# Editing a nanobody against a Bacillales GIY-YIG nuclease family protein

Target sequence: MYDQLKQIIDNQVTYENWHDALKSVHAIYLITDLTEGRQYVGSAYGADSLFQRWKTYVETKHGNNKRLIKYLIEHPDYYHQFQFSILQVIPKTILQKEVIDLENLYKEKLGTRLANGLNEN

Starting nanobody, numbered sequentially along the chain: QVQLVESGGGLVQAGGSLRLSCAASRSINNIFIIGWYRQAPGKQRELVADIFANGNTNYADSVKGRFTIARDNAKNTAYLQMNSLKPEDTAVYYCNAKILTPGPQDLWGQGTQVTVSS

The two are predicted to dock like this:
Amino acid sequence: MYDQLKQIIDNQVTYENWHDALKSVHAIYLITDLTEGRQYVGSAYGADSLFQRWKTYVETKHGNNKRLIKYLIEHPDYYHQFQFSILQVIPKTILQKEVIDLENLYKEKLGTRLANGLNEN
Amino acid sequence: QVQLVESGGGLVQAGGSLRLSCAASRSINNIFIIGWYRQAPGKQRELVADIFANGNTNYADSVKGRFTIARDNAKNTAYLQMNSLKPEDTAVYYCNAKILTPGPQDLWGQGTQVTVSS
Repeated sequence: MYDQLKQIIDNQVTYENWHDALKSVHAIYLITDLTEGRQYVGSAYGADSLFQRWKTYVETKHGNNKRLIKYLIEHPDYYHQFQFSILQVIPKTILQKEVIDLENLYKEKLGTRLANGLNEN
Repeated sequence: QVQLVESGGGLVQAGGSLRLSCAASRSINNIFIIGWYRQAPGKQRELVADIFANGNTNYADSVKGRFTIARDNAKNTAYLQMNSLKPEDTAVYYCNAKILTPGPQDLWGQGTQVTVSS
């Protein structure tokens, strides 16, 4: 849940092993809004580790995603019910095209670009 | 609730071997990392070894080449093979699992004593 993730991200000394773990991982990740069951598929790759990407969600609540921004304008407190999970750990050497293909596969299988999902594209 | 169950500790002579096991009481789809920490009397708890869901491993420098961690995802179990044990390896060994769902948290076992006699 967002609040536990925030506690970890904001407290490096207490959670040093969590910081190290999240910094070492590139992944296709899933955000589930447990309030309505809506899902968002994203990725952390290249220069950005999972730590850096999820820190952006902790800081902004919406990760700077256009549809999540709109969603949280309409539902300001729903971010407390965002569940963060890993769909697939990916190698650091993965090509951008391969990441896009994996994201699209998960978006298709989970229907996250449909009206009840949270992916714009 | 998920519980961690540790086994395999005990008394062993220097140069000997032990194998620790840590099992989750039910299948957990989101164990991010599982491994062991240890705490000797008068010392801080330290990471010994851990293993990620993708198989990546980390070892403390003091155990590299002597200890091997492995993970059996079908059994939700991690194993720590401890070879060439030294008296300085004497400690309580705690299993730890980091899970992400429903939220990020640490699960801890109760600890198992490992004593290495000279």

All structures and binding effects here are computed predictions, and confirming them would take experiments.

## N54→D/L100→M/T101→L

In the starting design, our first parent, CDR2 residue N54 touches target V89. In CDR3, L100 rests against target W18, W54 and I86, and T101 against Q83.

This mutant ranks far lower and is dropped. It cannot be placed reliably on the target, so the contacts cannot tell us which edit is responsible.

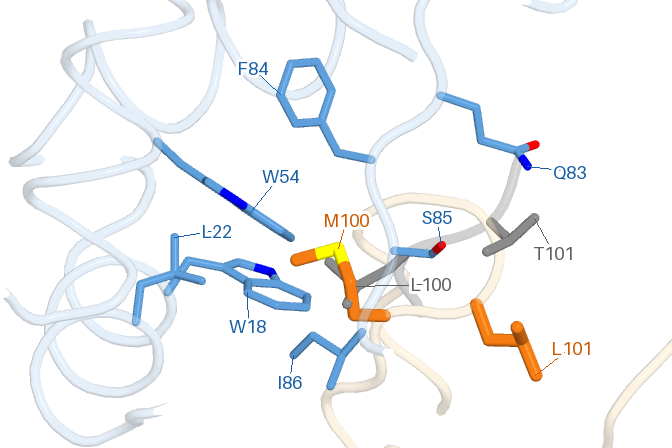
L100→M and T101→L near target W18, W54, Q83 and I86, with old side chains gray, new ones orange and target residues blue. Each close-up shows one of several predicted models, with close polar atoms joined by dashes; the text counts only contacts that most of the models share.

## I34→V/P102→L

CDR1 residue I34 has no lasting target contact, while P102 in CDR3 makes a backbone hydrogen bond with target M1.

Predicted affinity is lower, and the parent stays. V34 remains out of contact, and L102 meets target Q83 instead of M1. Binder Y37, F52 and N54 also lose contacts, suggesting a shift in how the nanobody sits.

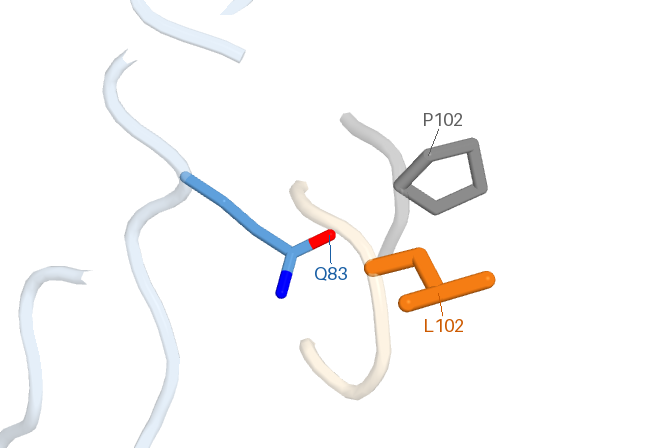
P102→L beside target Q83.

## F32→L/K98→L/L100→M

F32 in CDR1 covers target W18, L22, V25 and I86. In CDR3, K98 lies along target N17 and W18, and L100 touches W18, W54 and I86.

The combination is predicted to be beneficial and becomes the parent. L32 trades target L22 for A21, and L98 keeps the lysine's partners without its charge. M100 adds target F84 and a backbone hydrogen bond with I86. Flexible, nonpolar side chains plausibly fit this greasy surface between helix and strand, though no edit can be credited alone.

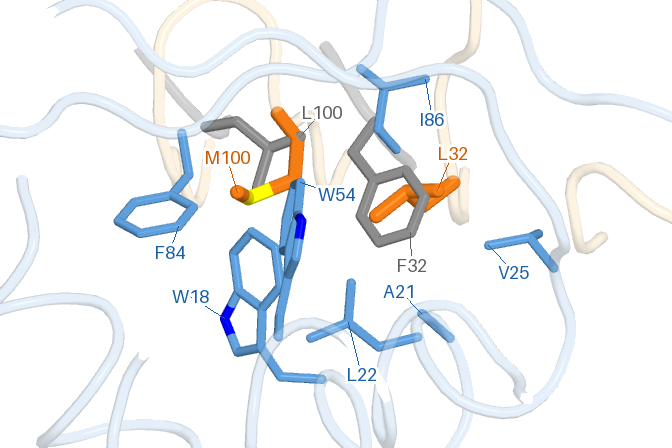
F32→L and L100→M among target W18, A21, V25, W54, F84 and I86.

## N56→R/P102→L

N56 in CDR2 makes no consistent target contact, and in this parent P102 leans on target Q83.

The mutant ranks higher, so both edits carry forward. R56 grazes target D20, an opposite charge, and L102 keeps Q83. Binder M100 and T101 gain contacts with target S85, although other hydrogen bonds to that strand disappear. P102→L has now appeared in mutants with opposite outcomes, so the parent or the accompanying edit seems to matter.

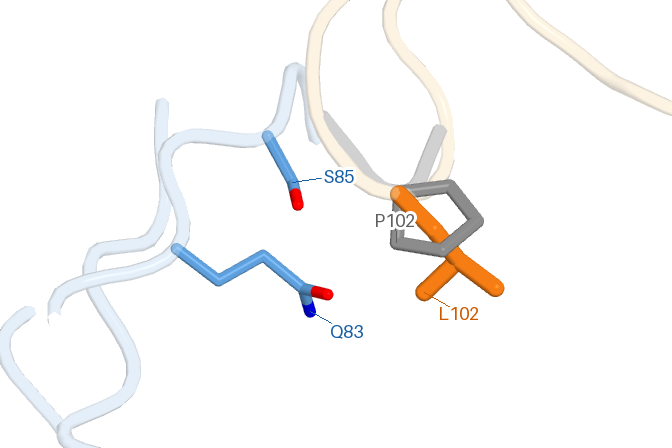
P102→L next to target Q83 and S85.

## L98→K/D106→N

L98 sits against target N17 and W18, and D106 in CDR3 only brushes W18.

These edits are predicted to impair binding and are discarded. Both new residues keep the same partners, so the contacts explain little. Lysine may pay a price for shedding water beside the tryptophan ring.

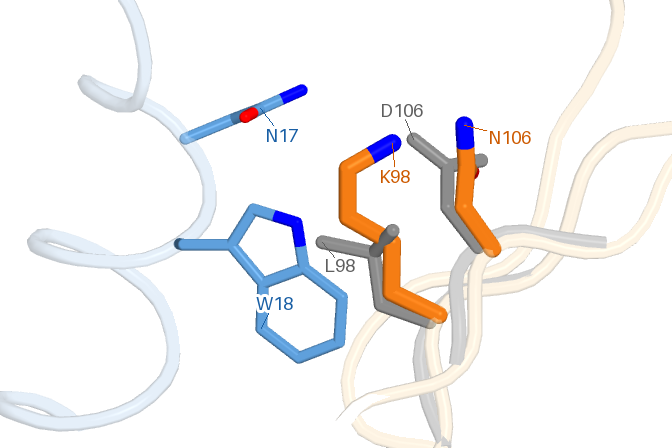
L98→K and D106→N by target N17 and W18.

## L32→R/L98→Q

L32 contacts target W18, A21, V25 and I86, while L98 contacts N17 and W18.

The pair is predicted to be severely damaging, leaving the parent in place. No dependable binding pose emerges. The likely trouble is putting charged and polar groups against a largely hydrophobic patch.

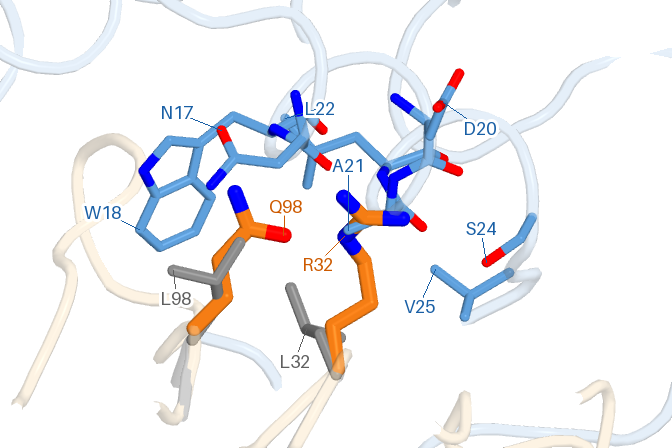
L32→R and L98→Q near target N17, W18, A21 and V25, with the mutant overlaid on the parent's pose.

## L32→W/L102→F

Here both leucines become aromatic: L32, which meets target W18, A21, V25 and I86, and L102, which meets Q83.

Predicted affinity is much lower, and neither edit is kept. The pose is again uncertain. Tryptophan may be too bulky at 32, even though the starting phenylalanine fitted, but F102 could also contribute.

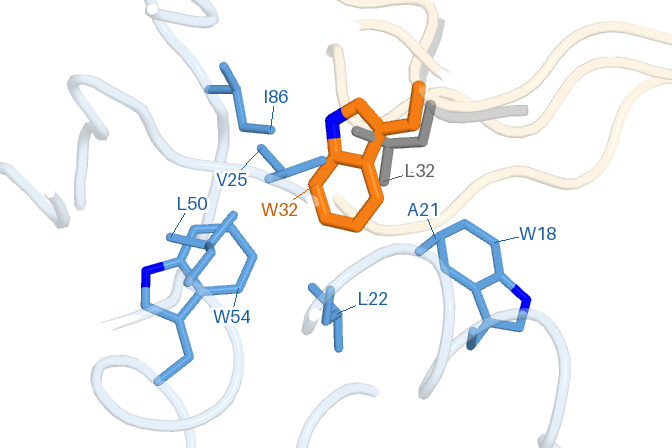
L32→W among target W18, A21, L22, V25 and I86.

## N30→F/R56→S/L98→K

CDR1 residue N30 hydrogen-bonds to the backbone of target I86, L87 and V89, and also nestles against I86 and V89. R56 skims target D20, and L98 lies on N17 and W18.

This mutant ranks lower and is set aside. F30 touches target V25 and V89, but its ring cannot hydrogen-bond to the strand. S56 loses D20, while K98 keeps the leucine's partners. Losing polar contacts and restoring the lysine could both be costly.

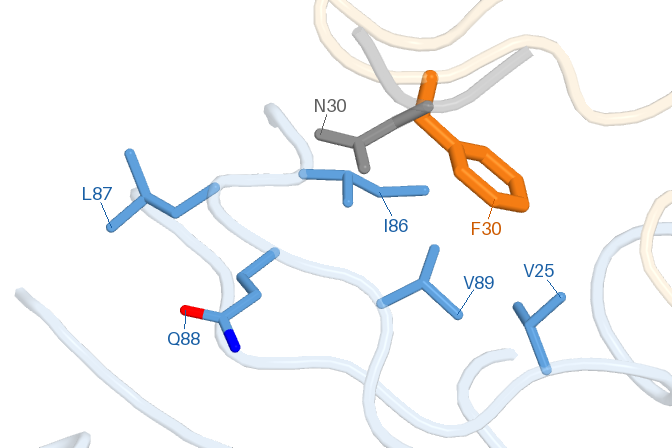
N30→F near target V25, I86, L87 and V89.

## N30→V/I33→L

N30 has the same hydrogen bonds to the target's I86–V89 stretch, and CDR1 residue I33 touches target A21.

Together the edits are predicted to improve binding, giving a new parent. V30 stays against target I86 and V89, L33 contacts N17, and neighboring binder N29 gains a hydrogen bond to the I86 backbone. The asparagine at 30 is evidently replaceable. Compact valine may preserve the nonpolar fit while N29 serves the strand's polar edge.

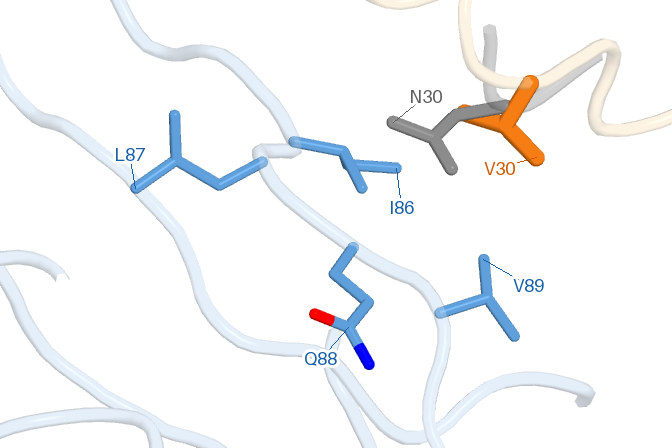
N30→V alongside target I86, L87, Q88 and V89.

## N29→Q/L33→V/D106→M

N29 hydrogen-bonds to the backbone of target I86 and L87. L33 touches target N17, and D106 is at the fringe of W18.

The set is predicted to be deleterious and is not retained. Q29 has no stable contact, V33 switches to target A21, and M106 only grazes N17 and W18. Glutamine's extra carbon may carry its amide out of position for the strand.

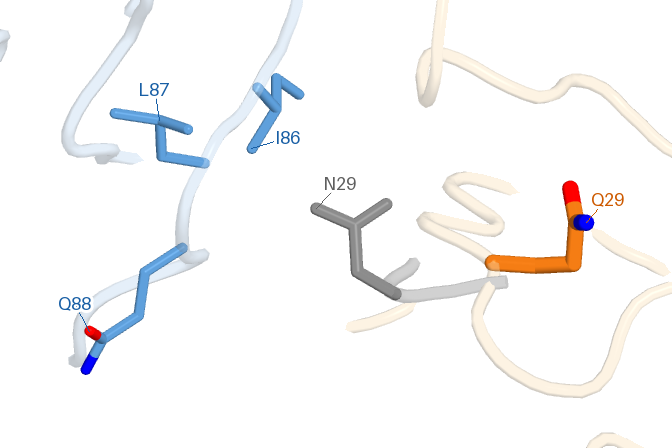
N29→Q beside target I86, L87 and Q88.

## L98→V/I99→L

L98 spans target N17 and W18, whereas its CDR3 neighbor I99 makes only slight contact with W18.

Predicted affinity is lower, so the parent stands. V98 keeps W18 but loses N17, L99 stays peripheral, and binder N29 loses its strand hydrogen bonds. Valine may be too short to stand in for leucine here.

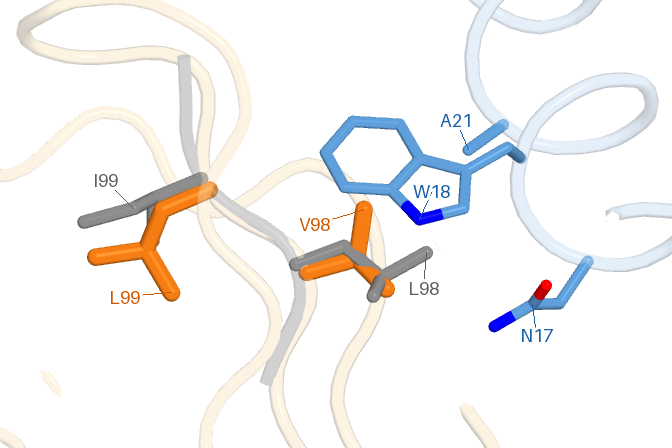
L98→V and I99→L near target N17, W18 and A21.

## A53→G/L98→F/P104→K

A53 in CDR2 brushes target V25, and L98 meets N17 and W18. P104 in CDR3 tucks against target Q4, I8 and W18.

The mutant ranks lower and goes no further. F98 contacts target W18, A21 and L22, but G53 and K104 have no lasting partners. Binder Q105 takes over Q4 and I8, and R56 forms a salt bridge with target D20. These gains apparently cannot offset the losses, which include the proline's fit and binder M100's contact with W18.

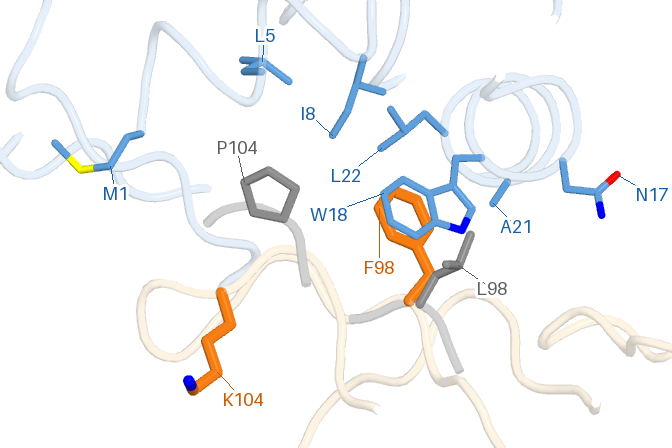
L98→F and P104→K near target I8, W18, A21 and L22.

## P104→Y/Q105→I

P104 sits against target Q4, I8 and W18, while Q105 has only a glancing contact with W18.

These edits are predicted to be strongly deleterious and are rejected. I105 reaches Q4 and W18, but Y104 finds no steady partner, and binder M100 and T101 let go of target S85. As in the K104 mutant, removing the rigid proline may unsettle CDR3.

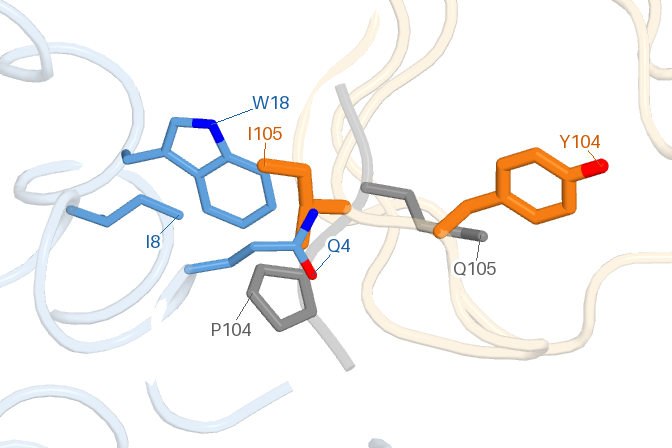
P104→Y and Q105→I near target Q4, I8 and W18, with the parent overlaid on the mutant's pose.

## N54→D/L98→F

N54 lightly touches target S24, and L98 rests on N17 and W18.

Predicted affinity is far lower, and the parent is unchanged. Yet D54 forms a salt bridge with target K92, and F98 keeps both partners. Binder M100 loses target S85, but the contacts do not account for so large a drop.

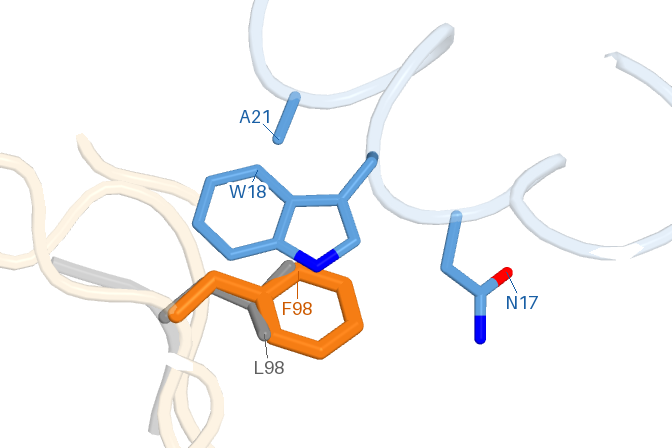
L98→F by target N17, W18 and A21.

## L32→G/I99→V

In this parent L32 bears on target V25 and I86, and I99 skims W18.

The mutant ranks much lower and is discarded. G32 makes only faint contact with target A21, S24 and V25, and V99 stays marginal. Binder N29 loses its strand hydrogen bonds, and V30 loses target V89. Removing the leucine side chain probably leaves a gap and loosens CDR1.

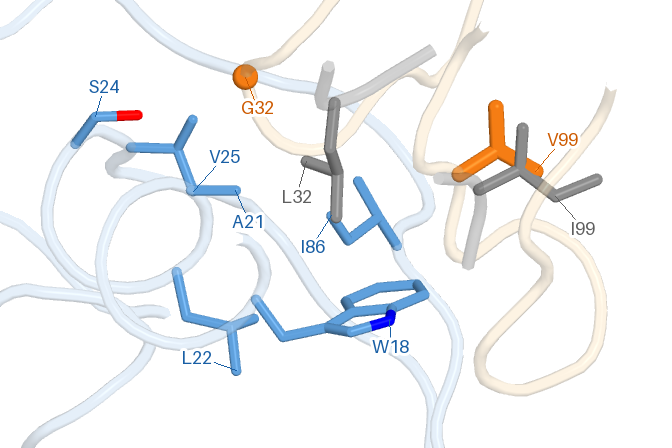
L32→G and I99→V near target W18, A21, S24, V25 and I86.

## L98→F/M100→H/D106→Y

M100 contacts target W18, W54, S85 and I86, with a backbone hydrogen bond to I86. L98 touches target N17 and W18, and D106 grazes W18.

The trio is predicted to be highly damaging, so the parent remains. Its placement on the target is unresolved. Polar, rigid histidine may suit the methionine's hydrophobic site poorly, and the added rings could crowd W18.

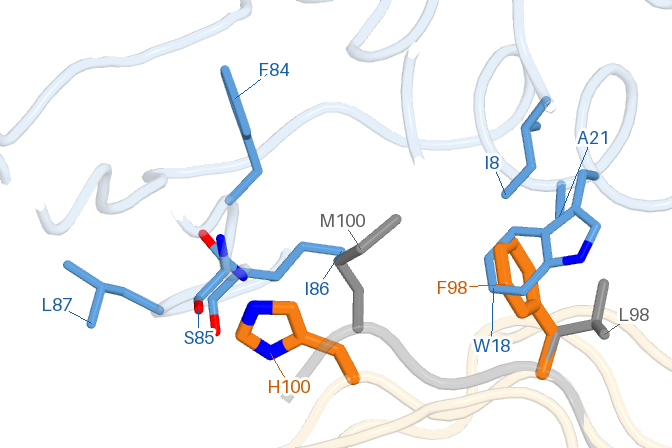
M100→H and L98→F near target W18, A21, F84 and I86, with the mutant overlaid on the parent's pose.

## L33→F/I99→F

L33 meets target N17, while I99 lies at the edge of W18.

The pair is predicted to be neutral and is not adopted. Both phenylalanines keep the same partners. Binder R56 gains a salt bridge with target D20, while V30 loses I86. These positions seem to have room for rings, with no net benefit.

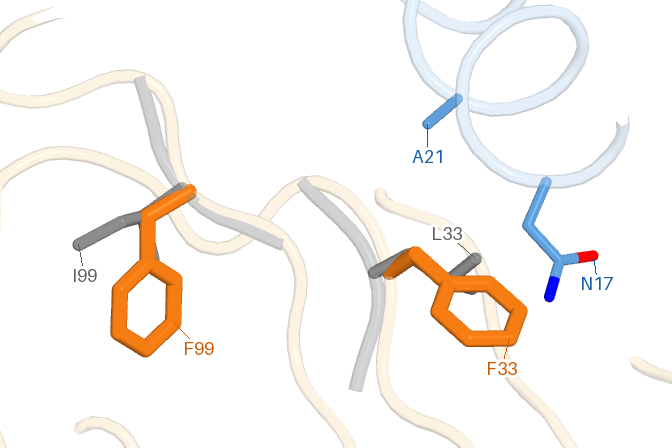
L33→F and I99→F near target N17 and A21.

## What this target wants from a binder

The best design carries N30→V/F32→L/I33→L/N56→R/K98→L/L100→M/P102→L. It ranks far higher than the start, and its interface is predicted with confidence.

Final sequence: QVQLVESGGGLVQAGGSLRLSCAASRSINVILLIGWYRQAPGKQRELVADIFANGRTNYADSVKGRFTIARDNAKNTAYLQMNSLKPEDTAVYYCNALIMTLGPQDLWGQGTQVTVSS

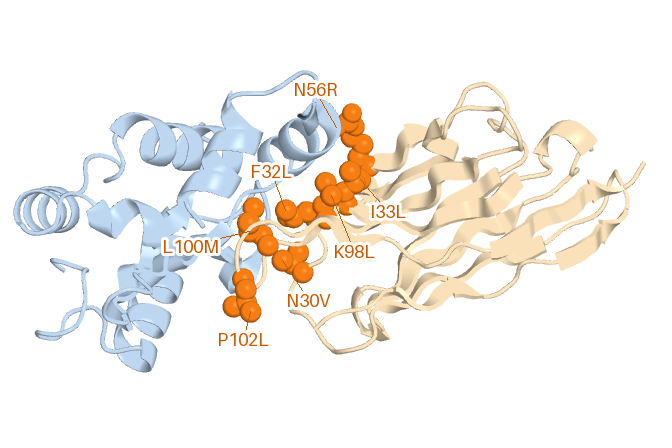
The final complex, with the target pale blue, the binder pale orange and side chains that differ from the start as orange spheres.

Because edits always came in groups, preferences at single positions are inferences. The predictions favor medium-sized, nonpolar side chains on the target's hydrophobic surface: leucine at 32 against V25 and I86, leucine at 98 against N17 and W18, and methionine at 100 against W18, W54 and I86. They also favor proline at 104, against target Q4, I8 and W18.

Along the target's strand, the favored arrangement combines hydrogen bonds with nonpolar contact. Binder N29 offers a short amide to the I86 and L87 backbone, while the main chain of M100, T101 and G103 bonds to I86, S85 and F84. Compact V30 covers target I86 and V89, and L102 covers Q83. On the helical side, binder F52 meets D20 and A21, and position 33 accepts leucine or phenylalanine beside N17.

The predictions argue against arginine, tryptophan or glycine at 32, against polar, shorter or aromatic residues at 98, and against histidine at 100 or replacing N29 or P104. A new salt bridge at the rim is no assurance of higher predicted affinity.